# Mutating a nanobody against MobB

The target was MobB from Desulfoluna, an accessory protein of molybdopterin guanine dinucleotide biosynthesis. The site covered the last helix and tail of the chain shown, its N-terminus and neighbouring loops.

Target: MTVTLSIVGTSGSGKTTLITRIIPLLQQKGYRVGVIKHTAHGFSMDHEGKDSWKHQQAGADAVMVASETAYALVKKVTPVRLEELEGQMKDLDLIITEGYKGSARPKIEVHRTETGKAPLKGLTKLVARITDAPQADGLPSLDPDDPQGVADFIATTFLE

Starting nanobody: EVQLVESGGGLVQAGGFLRLSCELRGSILGEKKMAWFRQAPGKEREFVAGMQFDTEYAEFVKGRFTISRDNAKSTVYLQMSSLKPEDTAIYFCARIKARASTYSVENAKYWGRGTQVTVSS

In silico complex, binder last:
């Protein structure tokens, strides 16, 4: 069964850097990993001038590009629901969401004192923090500079 | 070597209470998925209570039992109240595979030796 885990934190806390470092470590353990990134603004995964970009600019409701081994789909959906996105990745072992702090999924918060921002408040199902400033709230604290330790924790808690 | 060690069983009168303990040795308890099962003589081992981030209880528990954990002591508890003779069984602690969607015998990674609970009329 595929597990979804949310990595949350304020802008500049290092979420993307951490996720890119732990993916290969989880793959070395034999897990297939997907990522869903939440963005509050529009996005583009395509370069101006490509055929697929031109199809999108012409107003296509969906554009798919495929090769023998991979595909990409850009599809207009309103609203975009996390459950539907997860459904596209049911063949994986782990889905990491970057963001989605308001969802019901288990969460790990990334926090760094250098941002000058306090840890997020009101999180449900907060399992651990990845932080240089451990909090006195009984949750496990993981070292942001030890991605192997983070990957080990994720595997033990969610995958083994 | 990872080991689950149950304690706290014993003989108790109907309507009484017990607290079972399950200590995880050789590993950190953390947020591992853990469960209690029981097996009465001549019957199959059946799920009682489980937890990871949420708790789940077998229907026959009906609010009489509570599962909890204390990470400082690497221990999972089963607080049992309003005990009935039908609760007489060996109670087993188990570590459950993290990706299991159900609490079943097949999804257990490790088992304890069990602790006997006997409820007399």
């Amino acid at each position: 069964m595929t597990v979804t885990l949310s990595i949350v934190g304020t802008s500049g806390s290092g979420k993307t850097t951490l996720i890119t470092r732990i993916i290969p470590l989880l793959q070395q353990k034999g897990y297939r990993v997907g990522v869903i990134k939440h963005t509050a603004h529009g996005f583009s995964m395509d370069h101006e001038g490509k055929d697929s970009w031109k199809h999108q600019q012409a107003g296509a409701d969906a554009v798919m590009v495929a090769s023998e081994t991979a595909y990409a789909l850009v599809k207009k959906v309103t609203p975009v629901r996390l459950e539907e996105l997860e459904g596209q990745m049911k063949d994986l072992d782990l889905i990491i969401t970057e963001g989605y702090k308001g969802s019901a999924r288990p969460k790990i918060e990334v926090h760094r004192t250098e941002t000058g921002k306090a840890p997020l408040k009101g999180l449900t199902k907060l399992v651990a923090r990845i932080t240089d400033a451990p909090q006195a709230d009984g949750l496990p604290s993981l070292d942001p500079d030890d991605p192997q330790g983070v990957a080990d924790f994720i595997a033990t808690t969610f995958l083994e | 070597e990872v080991q689950l060690v149950e304690s706290g069983g014993g003989l108790v009168q109907a309507g009484g209470f017990l607290r079972l303990s399950c200590e995880l040795r050789g590993s950190i308890l953390g947020e591992k998925k853990m469960a209690w099962f029981r097996q009465a003589p001549g019957k199959e081992r059946e799920f009682v209570a489980g937890m990871q981030f949420d708790t789940e209880y077998a229907e026959f528990v009906k609010g009489r039992f509570t599962i909890s954990r204390d990470n400082a002591k690497s221990t999972v508890y089963l607080q049992m109240s309003s005990l009935k003779p039908e609760d007489t069984a060996i109670y087993f602690c188990a570590r459950i595979k993290a990706r299991a969607s159900t609490y079943s015998v097949e999804n257990a990674k490790y088992w304890g030796r069990g602790t006997q609970v006997t409820v007399s009329s």

All structures were predicted, and every effect came from a computed assessment of the interface, not a measurement. Numbering is sequential along each chain, not by an antibody scheme. Mutations were always in the nanobody, and "the baseline" means the best design so far.

## 1. Valine in place of Ala108

Ala108, in CDR3, had no lasting target contact. Valine rendered the nanobody neither more nor less potent in predicted binding, and was not kept. It made no contact either, while elsewhere some polar contacts formed and others broke.

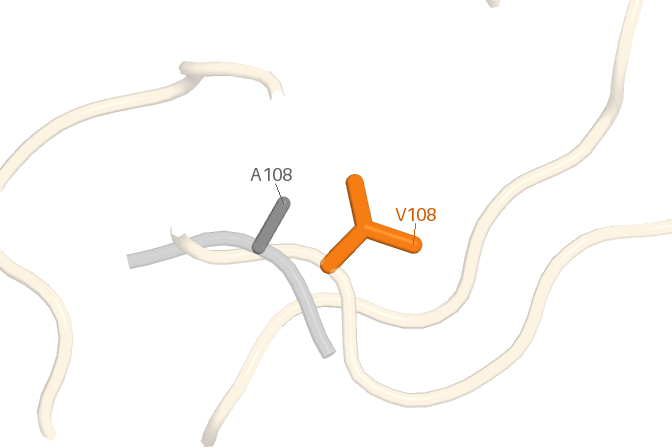
Valine in place of Ala108, with no target residue close enough to draw (old side chains are gray, new ones orange and target residues blue throughout the close-ups). In every panel, a dashed line is a polar contact in that particular model; the text follows the consensus of the predictions, so the two can differ.

## 2. Threonine in place of Phe53

Phe53, in CDR2, lay against the target's Pro106, Val127 and Phe158. Given threonine, the mutant was expected to fall short of the baseline. It could not be placed reliably, probably because a small, polar side chain cannot cover that hydrophobic patch.

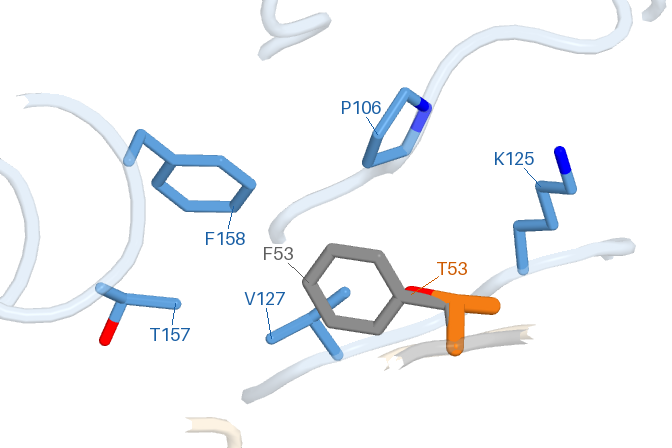
Threonine in place of Phe53, overlaid on the earlier pose near target Pro106, Val127 and Phe158.

## 3. Serine in place of Arg99

Arg99, in CDR3, formed a salt bridge with the target's Asp93 and rested on Leu159. Predicted binding strength with serine was lower than for the baseline. The pose was uncertain; serine offers neither the charge nor the reach those contacts presumably need.

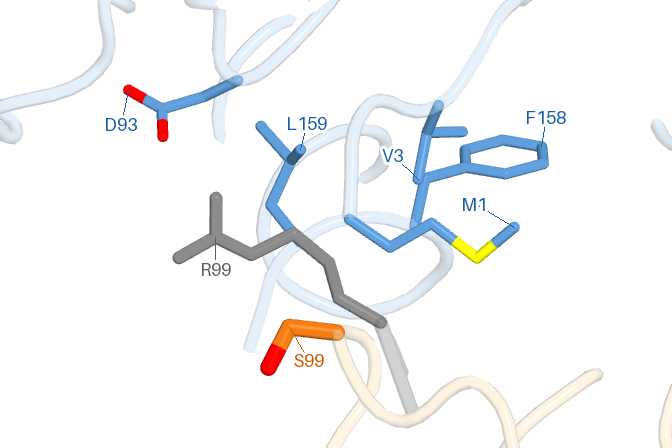
Serine in place of Arg99, overlaid on the earlier pose near target Asp93 and Leu159.

## 4. Glutamine in place of Lys32, leucine in place of Lys109

Lys32, in CDR1, grazed the target's Thr156, and Lys109, in CDR3, grazed Glu160. This form was predicted to perform better than the baseline, and replaced it.

Gln32 settled against Thr156, perhaps because a neutral amide suits that uncharged residue, while Leu109 still only brushed Glu160. Phe53 now reached the target's Lys125, Arg95 hydrogen-bonded to the Glu160 backbone and Arg99 touched Met1, although Asp54 lost its salt bridge to Lys125. Neither mutation could be credited alone.

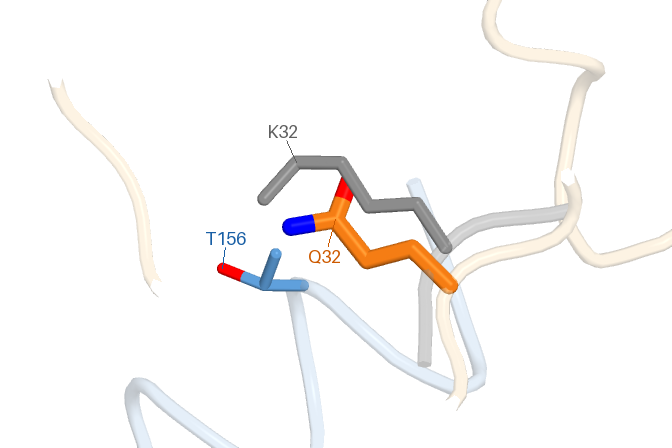
Glutamine in place of Lys32, beside target Thr156.

## 5. Glutamate in place of Phe53

The ring touched the target's Pro106, Lys125, Val127 and Phe158. Glutamate rendered the nanobody far less potent in predicted binding. No dependable pose emerged. Even with Lys125 nearby, a carboxylate probably suited this greasy patch poorly.

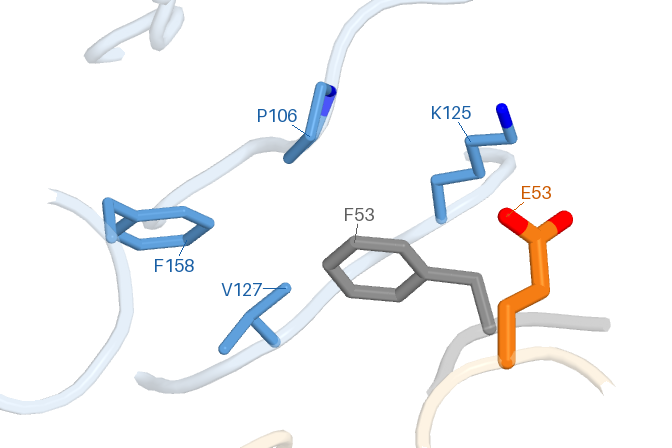
Glutamate in place of Phe53, with target Pro106, Lys125, Val127 and Phe158.

## 6. Serine in place of Arg95, tyrosine in place of Arg99

Arg95, in CDR3, hydrogen-bonded to the target backbone at Thr156 and Glu160. Arg99 paired with Asp93, touched Met1, Val3 and Leu159, and hydrogen-bonded to the Leu159 backbone. Given both mutations, the mutant was expected to fall far short of the baseline. Its position was unresolved, plausibly because two guanidinium groups, both rich hydrogen-bond donors, went at once.

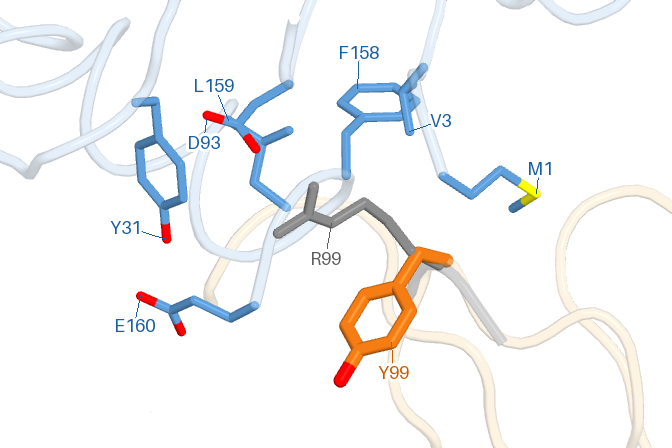
Tyrosine in place of Arg99, overlaid on the earlier pose near target Val3, Asp93 and Leu159.

## 7. Tryptophan in place of both Arg95 and Arg99

These arginines held the target's C-terminal backbone and Asp93. Computed binding strength with two tryptophans was far below the baseline's. No convincing complex formed, suggesting that aromatic bulk could not replace flexible, charged donors.

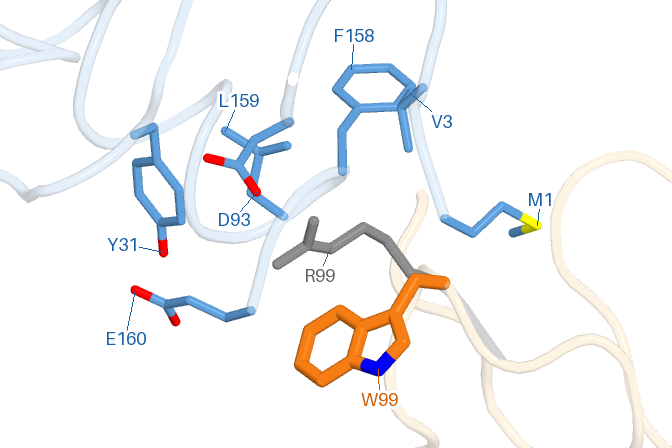
Tryptophan in place of Arg99, overlaid on the earlier pose near target Val3, Asp93 and Leu159.

## 8. Isoleucine in place of Ala98

Ala98, in CDR3, nestled against the target's Phe158 and Leu159 and shared a backbone-to-backbone hydrogen bond with Glu160. The isoleucine form was predicted to perform far worse than the baseline. Its pose was unreliable; a branched side chain probably kept the two backbones apart.

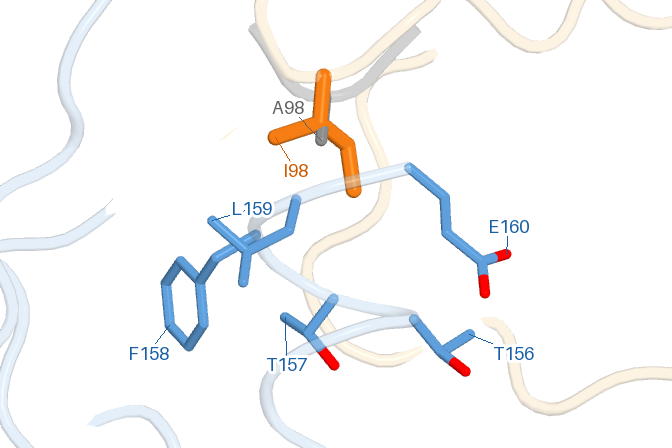
Isoleucine in place of Ala98, with target Phe158, Leu159 and Glu160.

## 9. Valine in place of Ser27, threonine in place of Lys97

Ser27, in CDR1, brushed the target's Thr156, and Lys97, in CDR3, brushed Glu160. The pair rendered the nanobody less potent in predicted binding. Val27 made no lasting contact, Thr97 stayed marginal, and Arg99 left Met1. Losing a positive charge near Glu160 may have contributed.

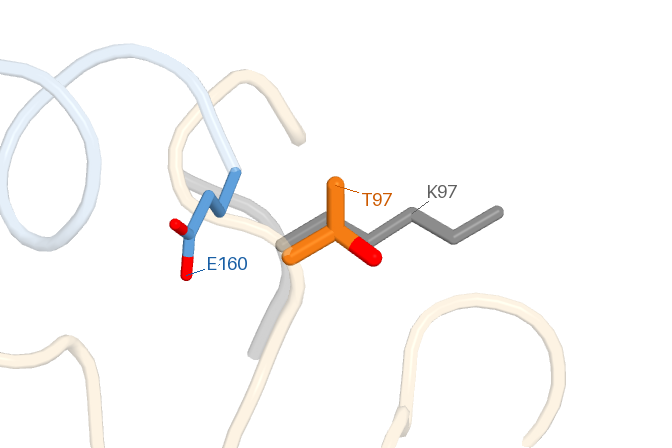
Threonine in place of Lys97, beside target Glu160.

## 10. Valine in place of Ala108, on the Gln32 and Leu109 background

Ala108 still had no steady partner on the target. Given valine, the mutant was expected to surpass the baseline, and it was carried forward. Val108 also stayed clear of the target, so contacts did not explain the gain. Since it had been neutral before, its effect may have depended on the new neighbour, Leu109.

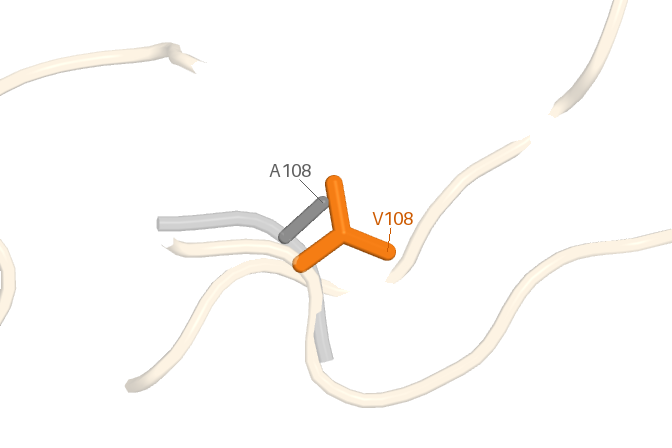
Valine in place of Ala108, with no target residue close enough to draw.

## 11. Histidine in place of Ala98

Ala98 sat against the target's Phe158 and Leu159, its backbone bonded to Glu160. Modelled binding strength with histidine was far lower than for the baseline. The nanobody found no clear placement. As with isoleucine, lack of room was the likely cause.

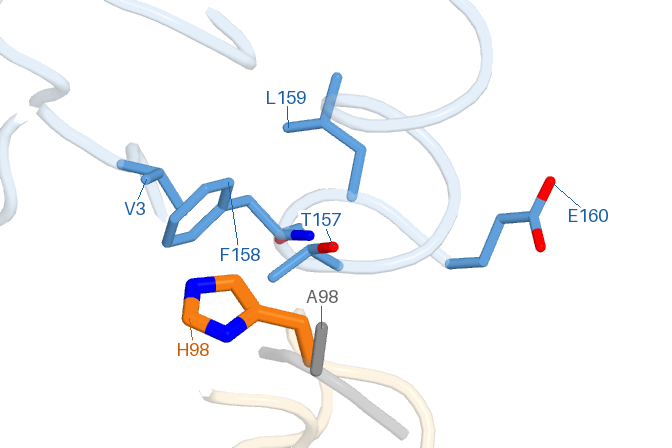
Histidine in place of Ala98, with target Phe158, Leu159 and Glu160.

## 12. Serine in place of Arg99, on the Val108 background

Arg99 now touched the target's Val3, paired with Asp93 and bonded to the Leu159 backbone. The serine form was predicted to perform far worse than the baseline. Again the pose was doubtful, consistent with serine being too short to bridge these partners.

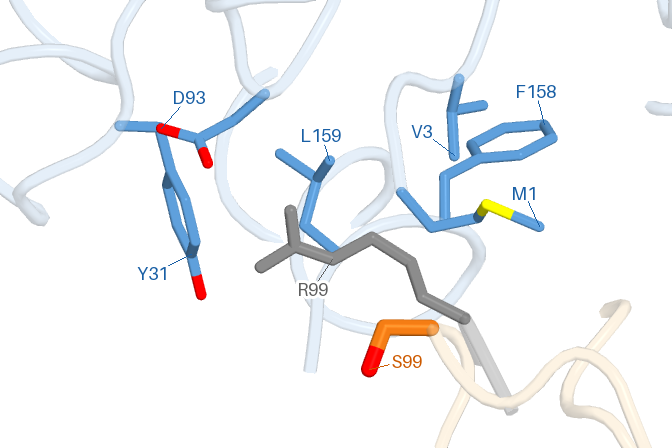
Serine in place of Arg99, with target Val3, Asp93 and Leu159.

## 13. Alanine in place of Lys97

Lys97 only skimmed the target's Glu160. Alanine rendered the nanobody less potent in predicted binding. The contact remained just as faint, so the cause was unclear, though lysine may have supplied a longer-range attraction to the acidic tail.

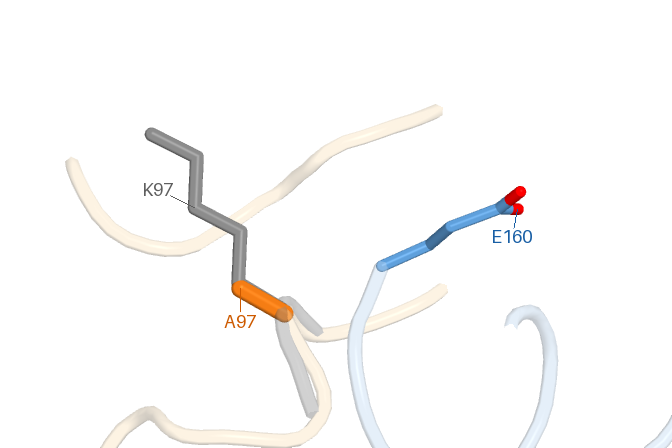
Alanine in place of Lys97, beside target Glu160.

## 14. Glutamate in place of Ser27, threonine in place of Leu109

Ser27 lightly touched the target's Thr156, as Leu109 did Glu160. Given these mutations, the mutant was expected to fall well short of the baseline. No trustworthy pose was found. Added negative charge near an acidic tail, or lost hydrophobic support for CDR3, could have been responsible.

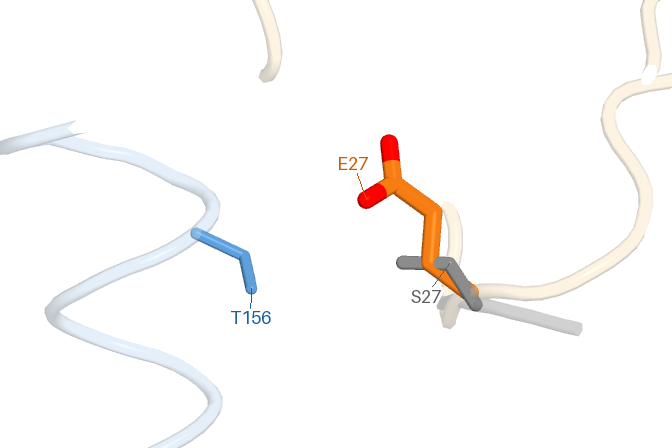
Glutamate in place of Ser27, beside target Thr156.

## 15. Phenylalanine in place of Arg99

Arg99 linked the target's Val3, Asp93 and Leu159. Predicted binding strength with phenylalanine was far below the baseline's. The complex was poorly defined. A phenyl ring might suit Val3, but it can form neither the salt bridge nor the hydrogen bond.

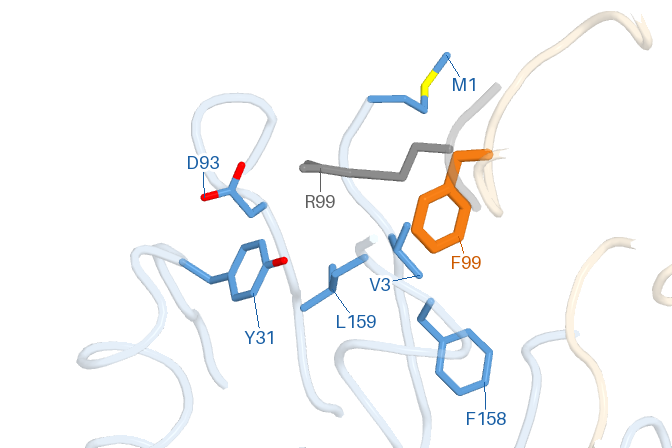
Phenylalanine in place of Arg99, overlaid on the earlier pose near target Val3, Asp93 and Leu159.

## 16. Glycine in place of Lys97

Lys97 lay at the fringe of the target's Glu160. The glycine form was predicted to perform far worse than the baseline. Gln52 gained a hydrogen bond to the target's Thr157 backbone, but in CDR1, Ile28 left Pro140 and Phe153, and Glu31 left Val127. Besides removing the charge, glycine may have loosened CDR3 and shifted the nanobody.

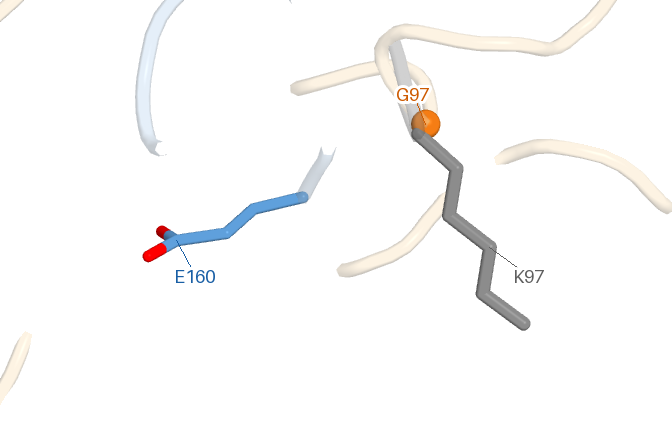
Glycine in place of Lys97, beside target Glu160.

## 17. Lysine in place of Arg99

Arg99 engaged the target's Val3, Asp93 and Leu159 backbone. Lysine rendered the nanobody far less potent in predicted binding. It kept the salt bridge and lay against Val3 and Leu159, but lost the backbone hydrogen bond. Gln52 again bonded to Thr157, and Ile28 again left Pro140 and Phe153. Charge alone seemed insufficient; arginine's forked guanidinium can probably serve both polar partners at once.

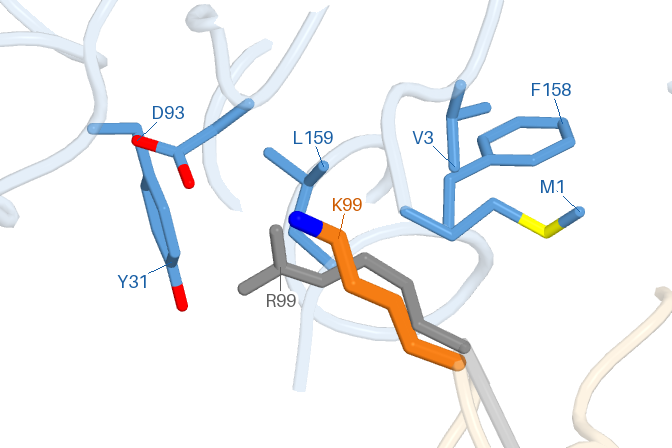
Lysine in place of Arg99, with target Val3, Asp93 and Leu159.

## 18. Asparagine in place of Gln52

Gln52, in CDR2, made only glancing contact with the target's Thr157. Given asparagine, the mutant was expected to surpass the baseline, and it was kept. Asn52 had no lasting target contact, leaving the gain unexplained, though a shorter amide may have eased crowding beside Phe53.

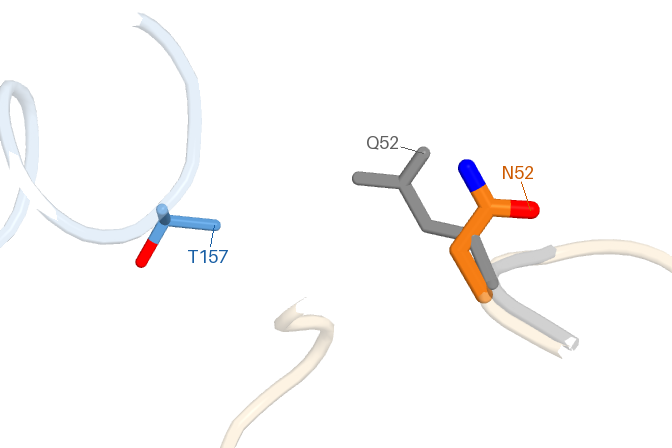
Asparagine in place of Gln52, beside target Thr157.

## What the predictions favor

The best design carried Gln32, Asn52, Val108 and Leu109. Its predicted binding was far better than the starting nanobody's, though the modelled interface was only moderately certain.

Final nanobody: EVQLVESGGGLVQAGGFLRLSCELRGSILGEQKMAWFRQAPGKEREFVAGMNFDTEYAEFVKGRFTISRDNAKSTVYLQMSSLKPEDTAIYFCARIKARASTYSVENVLYWGRGTQVTVSS

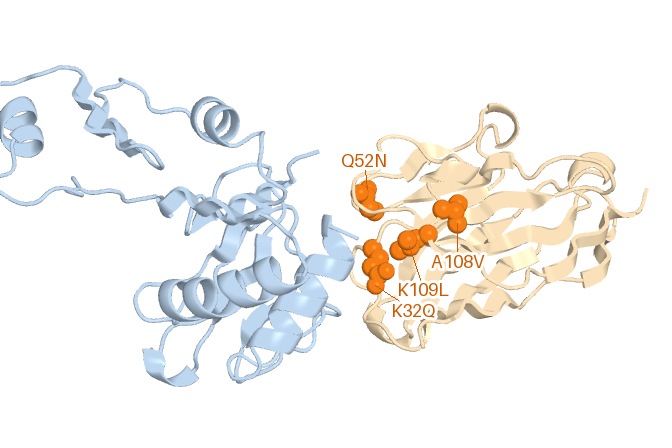
The final complex, with the target pale blue, the nanobody pale orange and the changed side chains as orange spheres.

The predictions favored three anchors on the nanobody: arginine at 99 for the target's Asp93 and Leu159 backbone, a small alanine at 98 allowing backbone pairing with Glu160, and phenylalanine at 53 over Pro106, Lys125 and Val127. Arg95 bonded to the Thr156 backbone, but was never mutated alone. CDR1 added packing, with Ile28 on Pro140 and Phe153, Glu31 on Val127 and Gln32 on Thr156.

The changes to avoid were bulk at 98, polar or acidic residues at 53, and replacing Arg99, even with lysine. Lys97 was also worth keeping despite its faint contact. The predicted gains came from mutations at the rim or away from the target, with the anchors left intact.